# Reading a nanobody's grip on a DNA ligase, one mutation at a time

The surface this binder covers is a mixed one. Part of it is a stretch of loop at the very start of the target chain, which offers exposed backbone and positive charge. Beside that lie a small greasy patch, made by a helix and neighbouring strands, and a second loop with an arginine and two glycines. A good binder has to satisfy all three areas at once.

The target is an ATP-dependent DNA ligase from Amycolatopsis, and the chain shown may be only one domain of it. Enzymes of this family use ATP to seal breaks in the DNA backbone. The binder is a nanobody, a single antibody domain that reaches its target mainly through three loops, CDR1, CDR2 and CDR3.

Target sequence: MSERRPAFVLHEHWRPRHHFDLRLEEDGVLRSWAVPRGLPPDPAENRLAVAVPDHALDHLAYEDETKKVADTGWWEEHDRTAKRILFTLHGRAGAVRYALIRTARDWLLHRTQDQPTP

Starting binder sequence: DVQLVESGGGLVQAGGSLRVSCAASGRTFLIHGMGWFRQAPGKEREFVAAIILKNDNTYYADSVKGRFTISRDSAKNTVYLQMNSLKPEDTAVYYCAASLALLPGYVSNTNQYNYWGQGTQVTVSS

In silico complex, binder last:
């Protein structure tokens, strides 16, 4: 039997202005957040994440003059509540764990203190 | 979803040739690239070869360049690995893998592959 690892992509996008989009494969679509400043580099710096409409799966590898794949791989969920999604991205440079934390209007993307063992 | 089934493994004499195949089924239109990896007992899984399906560009591990060829049959969603000039150190379980978003600089990184087959044994006797 084949094994499956749901995909993610981090797009870097320059239209209408420079930002990133984090997309997680779930239920046959790409759940998507605009993350204007990209993924947080450490636990002290949370970054805004704005939920945007789902995209079709064929968008995973999409590139054009204004949009490039900045990272890609697979992801795994560890925990989910109405206000929090804990997950790990397994990207080009390895695994990094994050949380998406719902606020009153948007989300915050947080790199967790505890990280998966290499 | 996508399923991958390898076939064509077996026992072959050193210096001989063997072709292994990987048949993809299910939502195969999602597959952007395919690769072969291998794992010998007690060793880590290592990259062998990959192909990016939109342009048929191919990539090989240094240890197999000139001896192995990856190719595909677009009509059947099947990828092949032709293995020539086989050596005992090529003995391993060979795994097919598929990526939904495979880019050239990252073909050897197992995190880039979203689907994996169960493997086919290749044994090269001296």
């Amino acid at each position: 039997m084949s094994e499956r690892r749901p995909a993610f992509v981090l797009h870097e996008h320059w239209r209408p202005r420079h930002h990133f989009d984090l997309r997680l494969e779930e239920d046959g679509v790409l759940r998507s957040w605009a993350v204007p400043r990209g993924l947080p580099p450490d636990p002290a710096e949370n970054r805004l994440a704005v939920a945007v409409p789902d995209h079709a799966l064929d968008h995973l590898a999409y590139e054009d003059e204004t949009k490039k794949v900045a990272d890609t791989g697979w992801w795994e969920e560890h925990d989910r509540t109405a206000k929090r999604i804990l997950f790990t991205l397994h990207g080009r440079a390895g695994a990094v764990r994050y949380a998406l934390i719902r606020t009153a209007r948007d989300w915050l993307l947080h790199r967790t203190q505890d990280q998966p063992t290499p | 979803d996508v399923q991958l089934v390898e076939s064509g493994g077996g026992l072959v004499q050193a210096g001989g040739s063997l072709r292994v195949s990987c048949a993809a089924s299910g939502r195969t239109f999602l597959i952007h690239g395919m690769g072969w990896f291998r794992q010998a007992p007690g060793k880590e899984r290592e990259f062998v070869a990959a192909i990016i399906l939109k342009n048929d560009n191919t990539y090989y591990a240094d240890s197999v360049k000139g001896r192995f060829t990856i190719s595909r049959d677009s009509a059947k969603n099947t990828v092949y690995l032709q293995m020539n000039s086989l050596k005992p150190e090529d003995t391993a379980v060979y795994y097919c893998a598929a990526s939904l978003a495979l880019l050239p600089g990252y073909v050897s990184n197992t995190n880039q592959y979203n689907y994996w087959g169960q493997g086919t044994q290749v044994t090269v006797s001296s």

Binder residues are numbered straight along the chain, not by an antibody scheme. In the starting model, binder residues D1, L4, Y115, W116 and Q118 meet target residues M1 to R4, and binder N114 holds target R5 and G73. Binder L30, H32, L100, A101 and L103 cover the greasy patch around target L57, L60, A61, V69 and T72. Binder Y106, N109 and N111 reach target W74, H90, G91 and R92, while Q112 sits at T72.

Both the structures and the outcomes below are computed: a prediction model's view of the interface, not a laboratory assay, settles every label.

Each trial makes one mutation in the parent, meaning the best design so far. A variant becomes the new parent only if it is predicted to be better. Try to answer each question before reading its result.

## Trial 1: Q112M

Briefly: Q112M, late in CDR3, and binding?

Result: Improves it, by a large predicted margin. Q112M is carried forward into the parent.

In the starting design, the Q112 side chain hydrogen-bonds to the backbone of target T72 and also packs against that residue. M112 gives up the hydrogen bond but keeps the packing on T72 and extends it to target G91 and R92. Elsewhere, binder L30 gains contact with target D58. A likely reason is that a flexible, nonpolar side chain gains more from this broader contact than it loses with the single hydrogen bond.

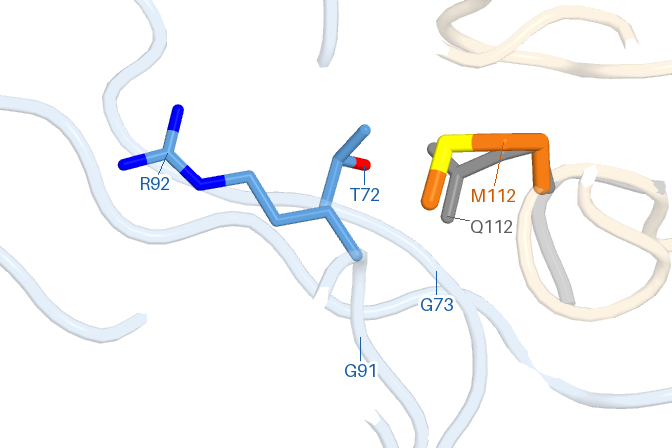
Close-up of Q112M with the old side chain in gray, the new one in orange and target residues T72, G73, G91 and R92 in blue. In every panel, a dashed line is a polar contact in that particular model; a bond that most other predictions lack is treated as absent in the text.

## Trial 2: R27M

Is R27M, in CDR1, tolerated without loss of affinity?

Result: Yes, tolerated, with predicted affinity about unchanged. The parent stays as it is.

R27 sits at the edge of the interface, where it makes only marginal contact with target L57. M27 makes no lasting contact with the target at all. The mutation swaps a long, positively charged side chain for a neutral one, but with so little contact at stake, there is probably little to lose.

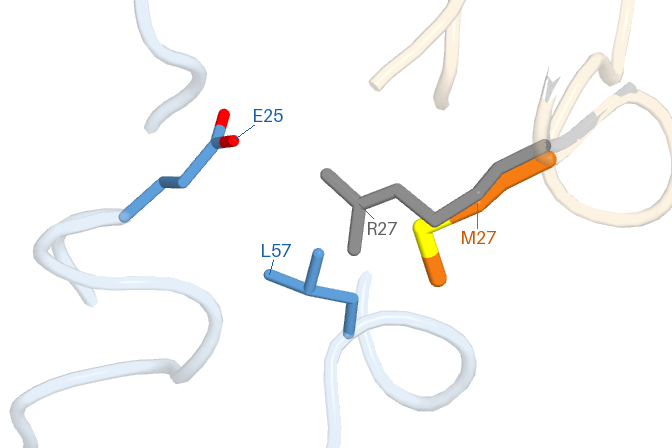
Close-up of R27M, with target residues E25 and L57 drawn.

## Trial 3: Y115E

Is Y115E, at the end of CDR3, an upgrade over the parent for binding?

Result: No, it is predicted to be a sideways move. The parent keeps Y115.

In the parent, Y115 packs against target R4. E115 still packs there and adds a salt bridge, since its negative charge is opposite to that of the arginine. The new charge pairing plausibly makes up for the lost aromatic ring, leaving the balance about even.

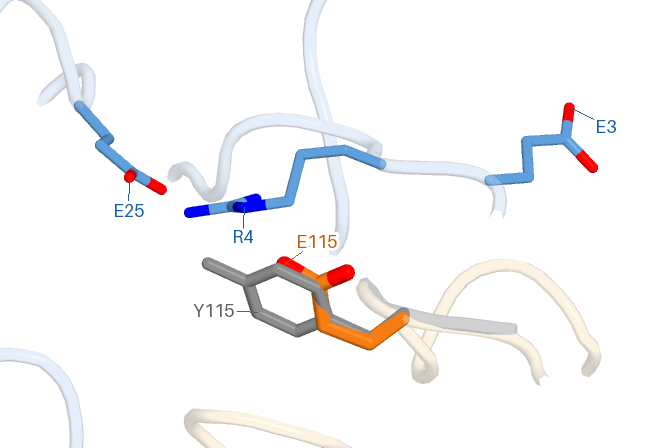
Close-up of Y115E, with target residues E3, R4 and E25 drawn.

## Trial 4: A101I

With respect to the target, is the A101I variant, changed in the middle of CDR3, predicted to be an improvement on the parent?

Result: No, roughly equal. A101 remains in the parent.

A101 is a small side chain resting on target L60, A61 and T72. I101 keeps all three contacts and adds target V9 and V69, as expected of a larger nonpolar group on a greasy surface. At the same time, binder H32 in CDR1 loses its packing on A61. That loss may offset the gain, though the contacts alone cannot prove it.

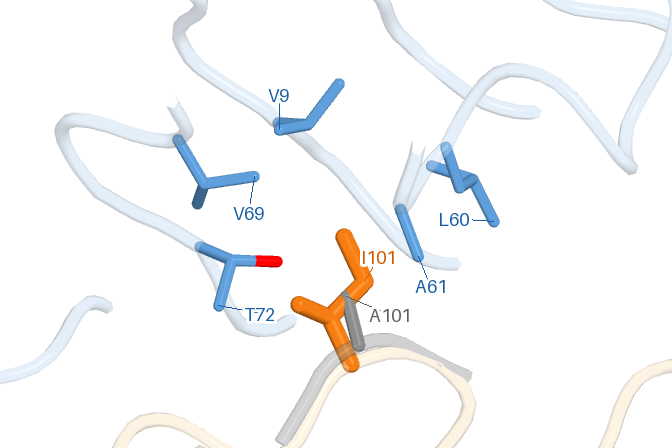
Close-up of A101I, with target residues V9, L60, A61, V69 and T72 drawn.

## Trial 5: N111Y

Could N111Y, in CDR3, strengthen the binder's hold on the target?

Result: No, it likely reduces binding, and the predicted loss is large. The parent keeps N111.

N111 is a busy residue. Its side chain hydrogen-bonds to target W74 and to the backbone of target G91, and it packs on W74 and H90. With Y111, the model no longer settles on a reliable placement of the binder, so there are no new contacts to interpret. Tyrosine is much bulkier than asparagine and lacks its amide group, so it probably cannot fill the same role.

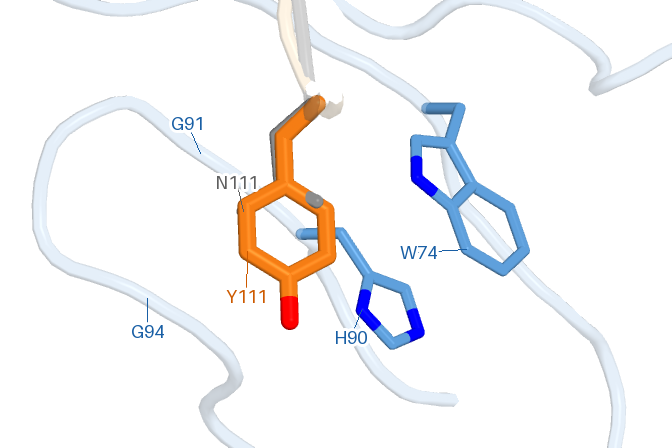
Close-up of N111Y, the variant laid onto the parent's pose, with target residues W74, H90, G91 and G94 drawn.

## Trial 6: A101L

Tag the A101L variant with one of: better, worse, tie.

Result: Better, by prediction. The parent now carries Q112M + A101L.

A101 touches target L60, A61 and T72. L101 packs on A61, V69 and T72, so it gains V69 and gives up L60. Several neighbours also lose contacts: L30 with D58, H32 with A61, and L103 with V69. The larger nonpolar side chain suits this greasy patch in principle, but I101 does too and only ties. The listed contacts do not explain why leucine does better.

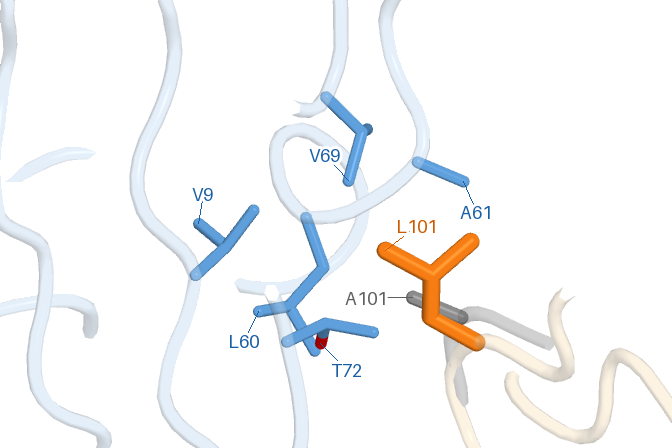
Close-up of A101L, with target residues V9, L60, A61, V69 and T72 drawn.

## Trial 7: V107A

Briefly: V107A, in CDR3, and binding?

Result: No effect is predicted. V107 stays in the parent.

Although V107 belongs to the loop that does most of the binding, its side chain has no steady contact with the target, and neither does A107. Trimming a nonpolar side chain that is not part of the interface would be expected to change little there.

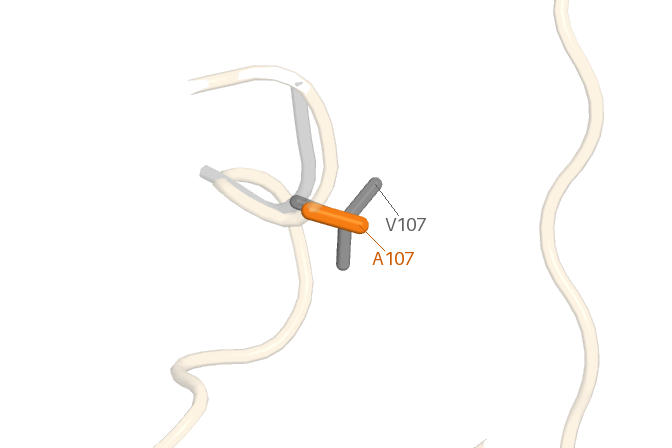
Close-up of V107A, where no target residue is close enough to be drawn.

## Trial 8: N57K

Is N57K, in CDR2, tolerated without loss of affinity?

Result: Yes, tolerated, with predicted affinity about the same. The parent is unchanged.

Neither N57 nor K57 makes steady contact with the target. Lysine brings length and a positive charge, but the model shows it finding no partner. A charge helps an interface most when something opposite lies within reach, and here nothing does.

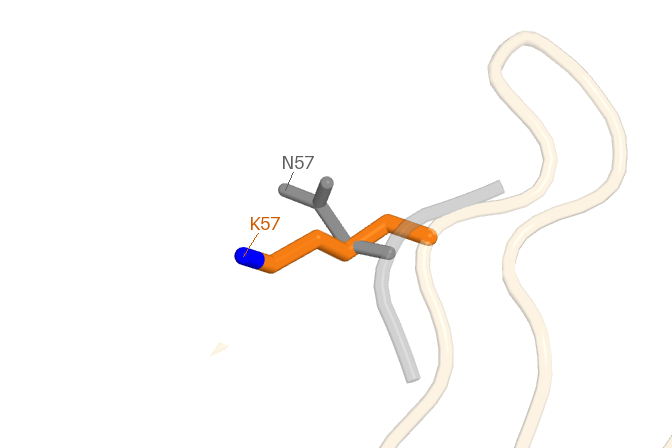
Close-up of N57K, where no target residue is close enough to be drawn.

## Trial 9: F29G

Is F29G, in CDR1, an upgrade over the parent for binding?

Result: No, a sideways move by prediction. F29 is kept.

This is a drastic change, from a large aromatic side chain to none at all. Yet F29 has no steady contact with the target, and G29 has none either, so the interface loses nothing directly. The result concerns predicted binding only. It does not show that the nanobody's own fold would be equally content with glycine here.

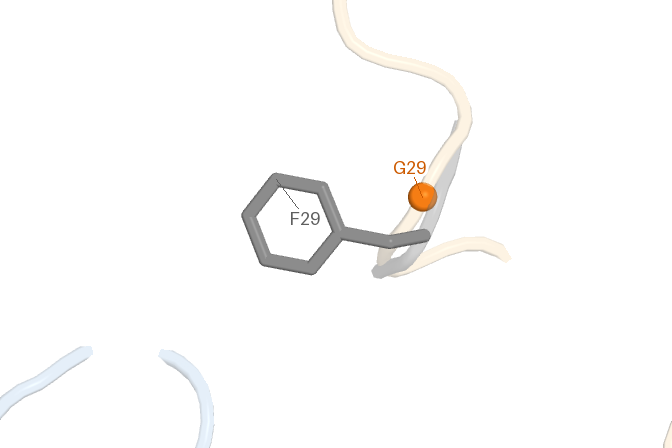
Close-up of F29G, where no target residue is close enough to be drawn.

## Trial 10: Y106F

With respect to the target, is the Y106F variant, altered in CDR3, predicted to be an improvement on the parent?

Result: No, roughly equal. Y106 stays.

Y106 packs on target R92, and F106 does the same. The two side chains differ only by a hydroxyl group, which has no listed hydrogen bond to the target in the parent. The aromatic ring is therefore probably the part that matters for this contact. Binder N114 also picks up packing on target A7, with no clear predicted benefit.

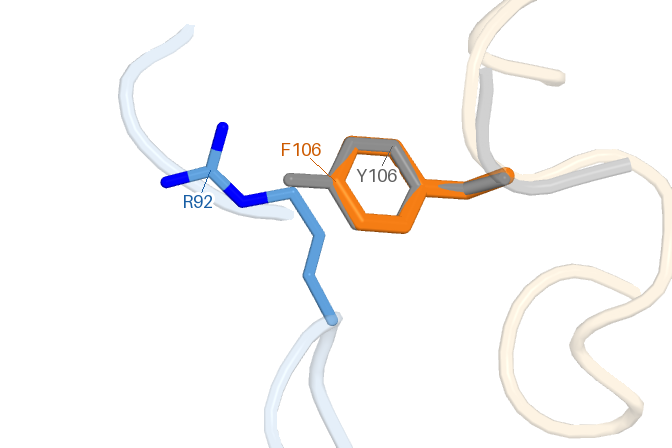
Close-up of Y106F, with target residue R92 drawn.

## Trial 11: P104T

Could P104T, in CDR3, strengthen the binder's hold on the target?

Result: No, binding likely stays level. The parent keeps P104.

P104 has no steady contact with the target, and T104 gains none. Proline is the more rigid residue and threonine the more polar, but neither property seems to count for much at a position that stays clear of the surface.

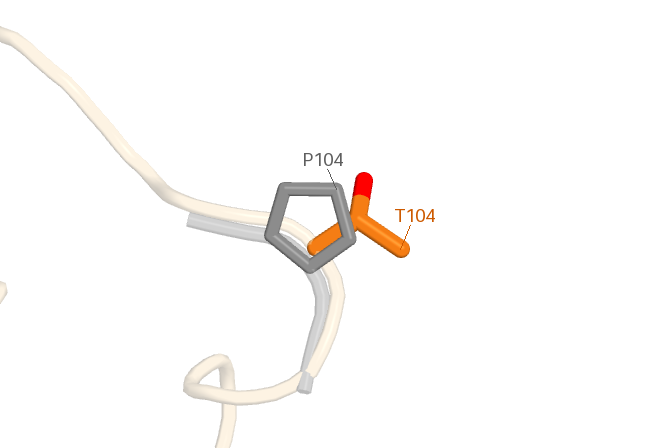
Close-up of P104T, where no target residue is close enough to be drawn.

## Trial 12: L100E

Tag the L100E variant, changed near the start of CDR3, with one of: better, worse, tie.

Result: Worse, and by a large predicted margin. The parent keeps L100.

L100 packs on target L60, one nonpolar side chain against another. With E100, the model finds no trustworthy placement on the target. A negative charge is a poor match for a greasy neighbour, which likely contributes to the loss.

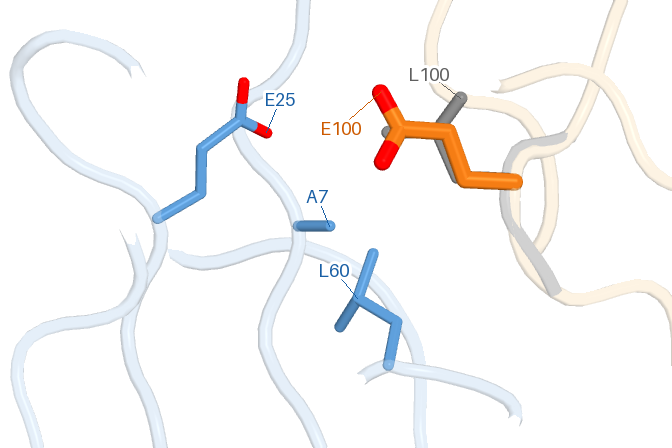
Close-up of L100E, the variant laid onto the parent's pose, with target residues A7, E25 and L60 drawn.

## Trial 13: N114F

Briefly: N114F, near the end of CDR3, and binding?

Result: Impairs it, with a large predicted drop. N114 stays in the parent.

N114 is held in two ways. Its backbone hydrogen-bonds to the backbone of target R5, and its side chain hydrogen-bonds to the backbone of R5 and G73. In the N114F variant, the binder's position on the target is no longer predicted with any confidence. Phenylalanine is bulky and cannot make side-chain hydrogen bonds of this kind, which probably accounts for at least part of the damage.

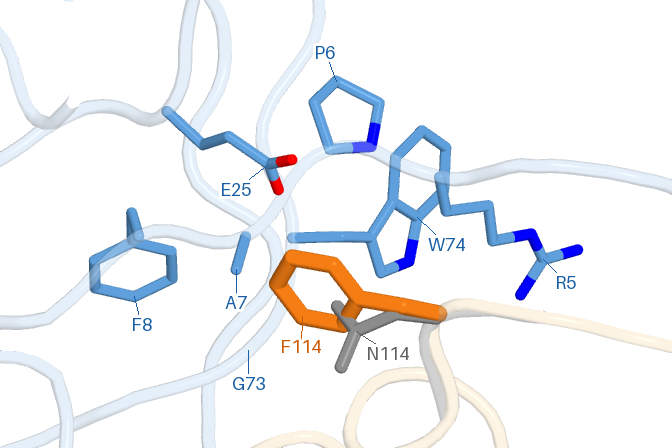
Close-up of N114F, the variant laid onto the parent's pose, with target residues R5, P6, A7, F8, E25, G73 and W74 drawn.

## Trial 14: N111G

Is N111G, in CDR3, tolerated without loss of affinity?

Result: No, affinity is predicted to be lost, and heavily. The parent keeps N111.

Here the asparagine side chain is removed rather than enlarged. The hydrogen bonds to target W74 and to the backbone of G91 disappear, along with the firm packing on W74 and H90. G111 keeps only faint contact with G73, W74 and H90. Since glycine has no side chain to offer, the loss of these interactions is the likely cause.

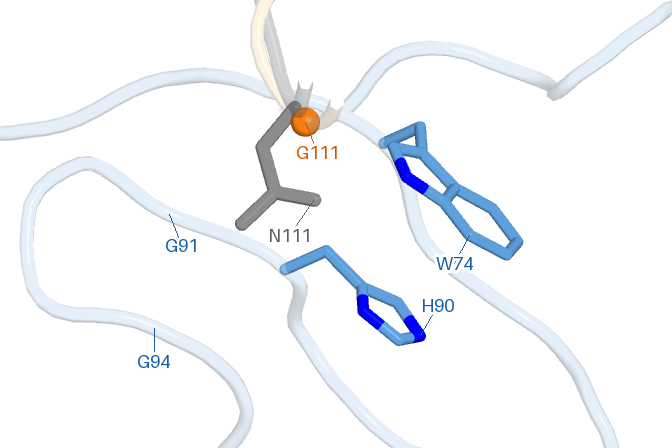
Close-up of N111G, with target residues W74, H90, G91 and G94 drawn.

## Trial 15: L100I

Is L100I, near the start of CDR3, an upgrade over the parent for binding?

Result: No, it is predicted to be a downgrade, and a large one. L100 is retained.

The listed contact is the same before and after: both L100 and I100 pack on target L60. Isoleucine is also as nonpolar as leucine and the same size, so neither greasiness nor bulk separates them. They differ in where the side chain branches, and this position may be sensitive to shape, but the contacts do not explain so large a drop.

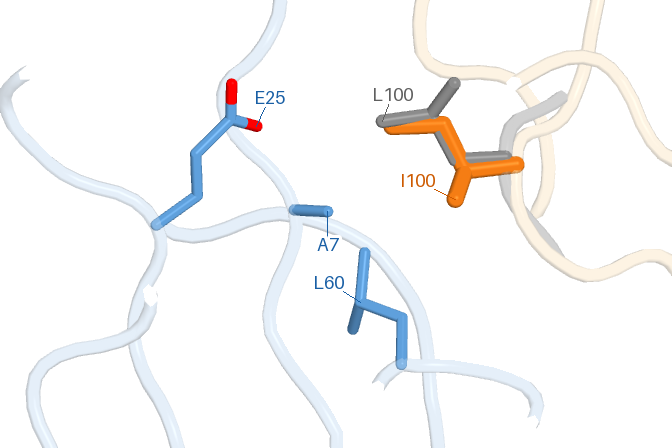
Close-up of L100I, with target residues A7, E25 and L60 drawn.

## Trial 16: Y115D

With respect to the target, is the Y115D variant, changed at the end of CDR3, predicted to be an improvement on the parent?

Result: No, a step backward. Y115 stays.

In the current parent, Y115 both hydrogen-bonds to target R4 and packs on it. D115 keeps the packing and forms a salt bridge with R4, much as E115 does in the earlier parent. This time, however, nearby contacts fall away: L4 loses its backbone hydrogen bond to target S2, and Q118 loses its hydrogen bond and packing at M1. Aspartate is shorter than glutamate, which may make the charge pairing harder to accommodate, though the two variants were tried in different parents.

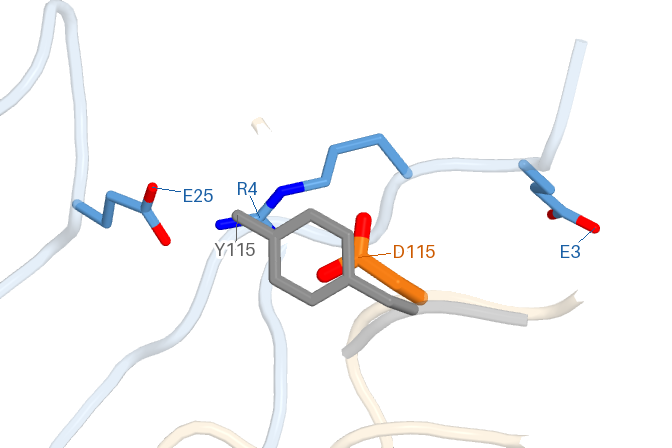
Close-up of Y115D, with target residues E3, R4 and E25 drawn.

## Trial 17: N114D

Could N114D, near the end of CDR3, strengthen the binder's hold on the target?

Result: No, it likely reduces binding, by a large predicted margin. The parent keeps N114.

Aspartate is almost the same size as asparagine, so this is a far gentler change in bulk than N114F. Even so, the model again loses any dependable placement of the binder, and the hydrogen bonds to target R5 and G73 can no longer be counted on. Aspartate replaces the neutral amide with a negative charge, which is probably unsuited to the bonding N114 provides.

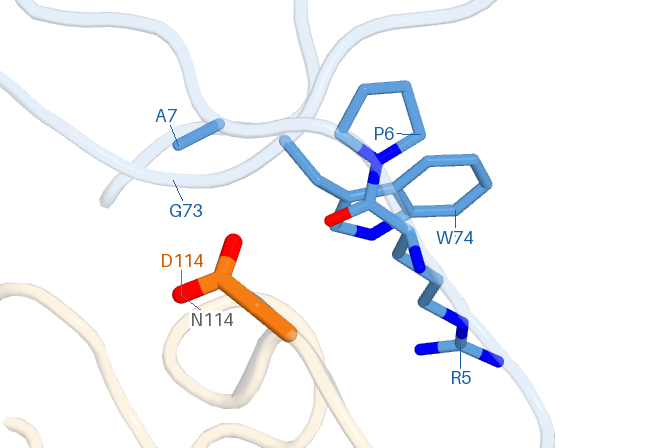
Close-up of N114D, the variant laid onto the parent's pose, with target residues R5, P6, A7, G73 and W74 drawn.

## Trial 18: Y115W

Tag the Y115W variant, changed at the end of CDR3, with one of: better, worse, tie.

Result: Worse, by prediction. Y115 remains in the parent.

W115 still packs on target R4, but the hydrogen bond that Y115 makes to R4 is gone, and binder D1 loses its own packing on R4. Tryptophan is larger than tyrosine and has no hydroxyl. It therefore keeps the aromatic character without the polar link, and unlike glutamate, it brings no charge to make up for it.

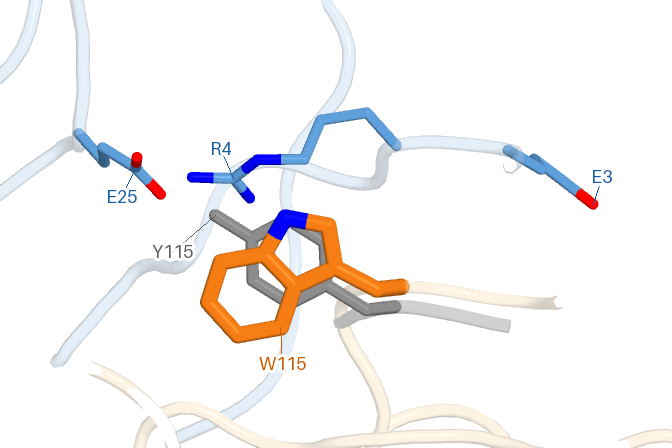
Close-up of Y115W, with target residues E3, R4 and E25 drawn.

## The best design: Q112M + A101L

The best design overall carries two mutations, Q112M + A101L, and is predicted to bind far better than the start. In its model, M112 packs on target T72 and R92, and L101 packs on A61, V69 and T72. The hydrogen bonds of N109, N111 and N114 remain in place, as do the contacts with the first residues of the target.

Final binder sequence: DVQLVESGGGLVQAGGSLRVSCAASGRTFLIHGMGWFRQAPGKEREFVAAIILKNDNTYYADSVKGRFTISRDSAKNTVYLQMNSLKPEDTAVYYCAASLLLLPGYVSNTNMYNYWGQGTQVTVSS

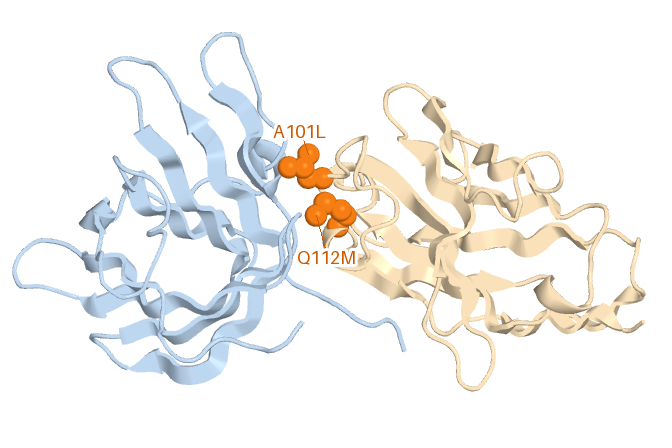
The whole final complex, with the target in pale blue, the binder in pale orange and the side chains that differ from the start shown as orange spheres.

## What this target wants from a binder

The predictions favor a CDR3 that puts nonpolar side chains on the greasy patch and asparagines beside it. At position 100, leucine is preferred over L60: glutamate and isoleucine both cost a great deal, so even a close relative is risky. At position 101, near A61, V69 and T72, leucine is favored over alanine, while isoleucine merely equals alanine. At position 112, methionine is favored over glutamine for packing around T72 and R92, on the evidence of a single swap.

Positions 111 and 114 each appear to need asparagine. At 111, which serves W74, H90 and G91, both a bulky ring and a bare glycine are predicted to be very harmful. At 114, which serves R5 and G73, both a bulky ring and a negative charge are. These are the positions to leave alone.

Position 115 faces R4. Tyrosine is the safest choice there, and aspartate and tryptophan are predicted to be worse. Glutamate holds level, but it was tried only before A101L was added. At 106, an aromatic ring over R92 seems to be enough, with or without its hydroxyl.

Positions 27, 29, 57, 104 and 107 make little or no contact with the target, and the one change tried at each is predicted to be neutral. They offer freedom to adjust other properties, but little sign of a route to tighter binding.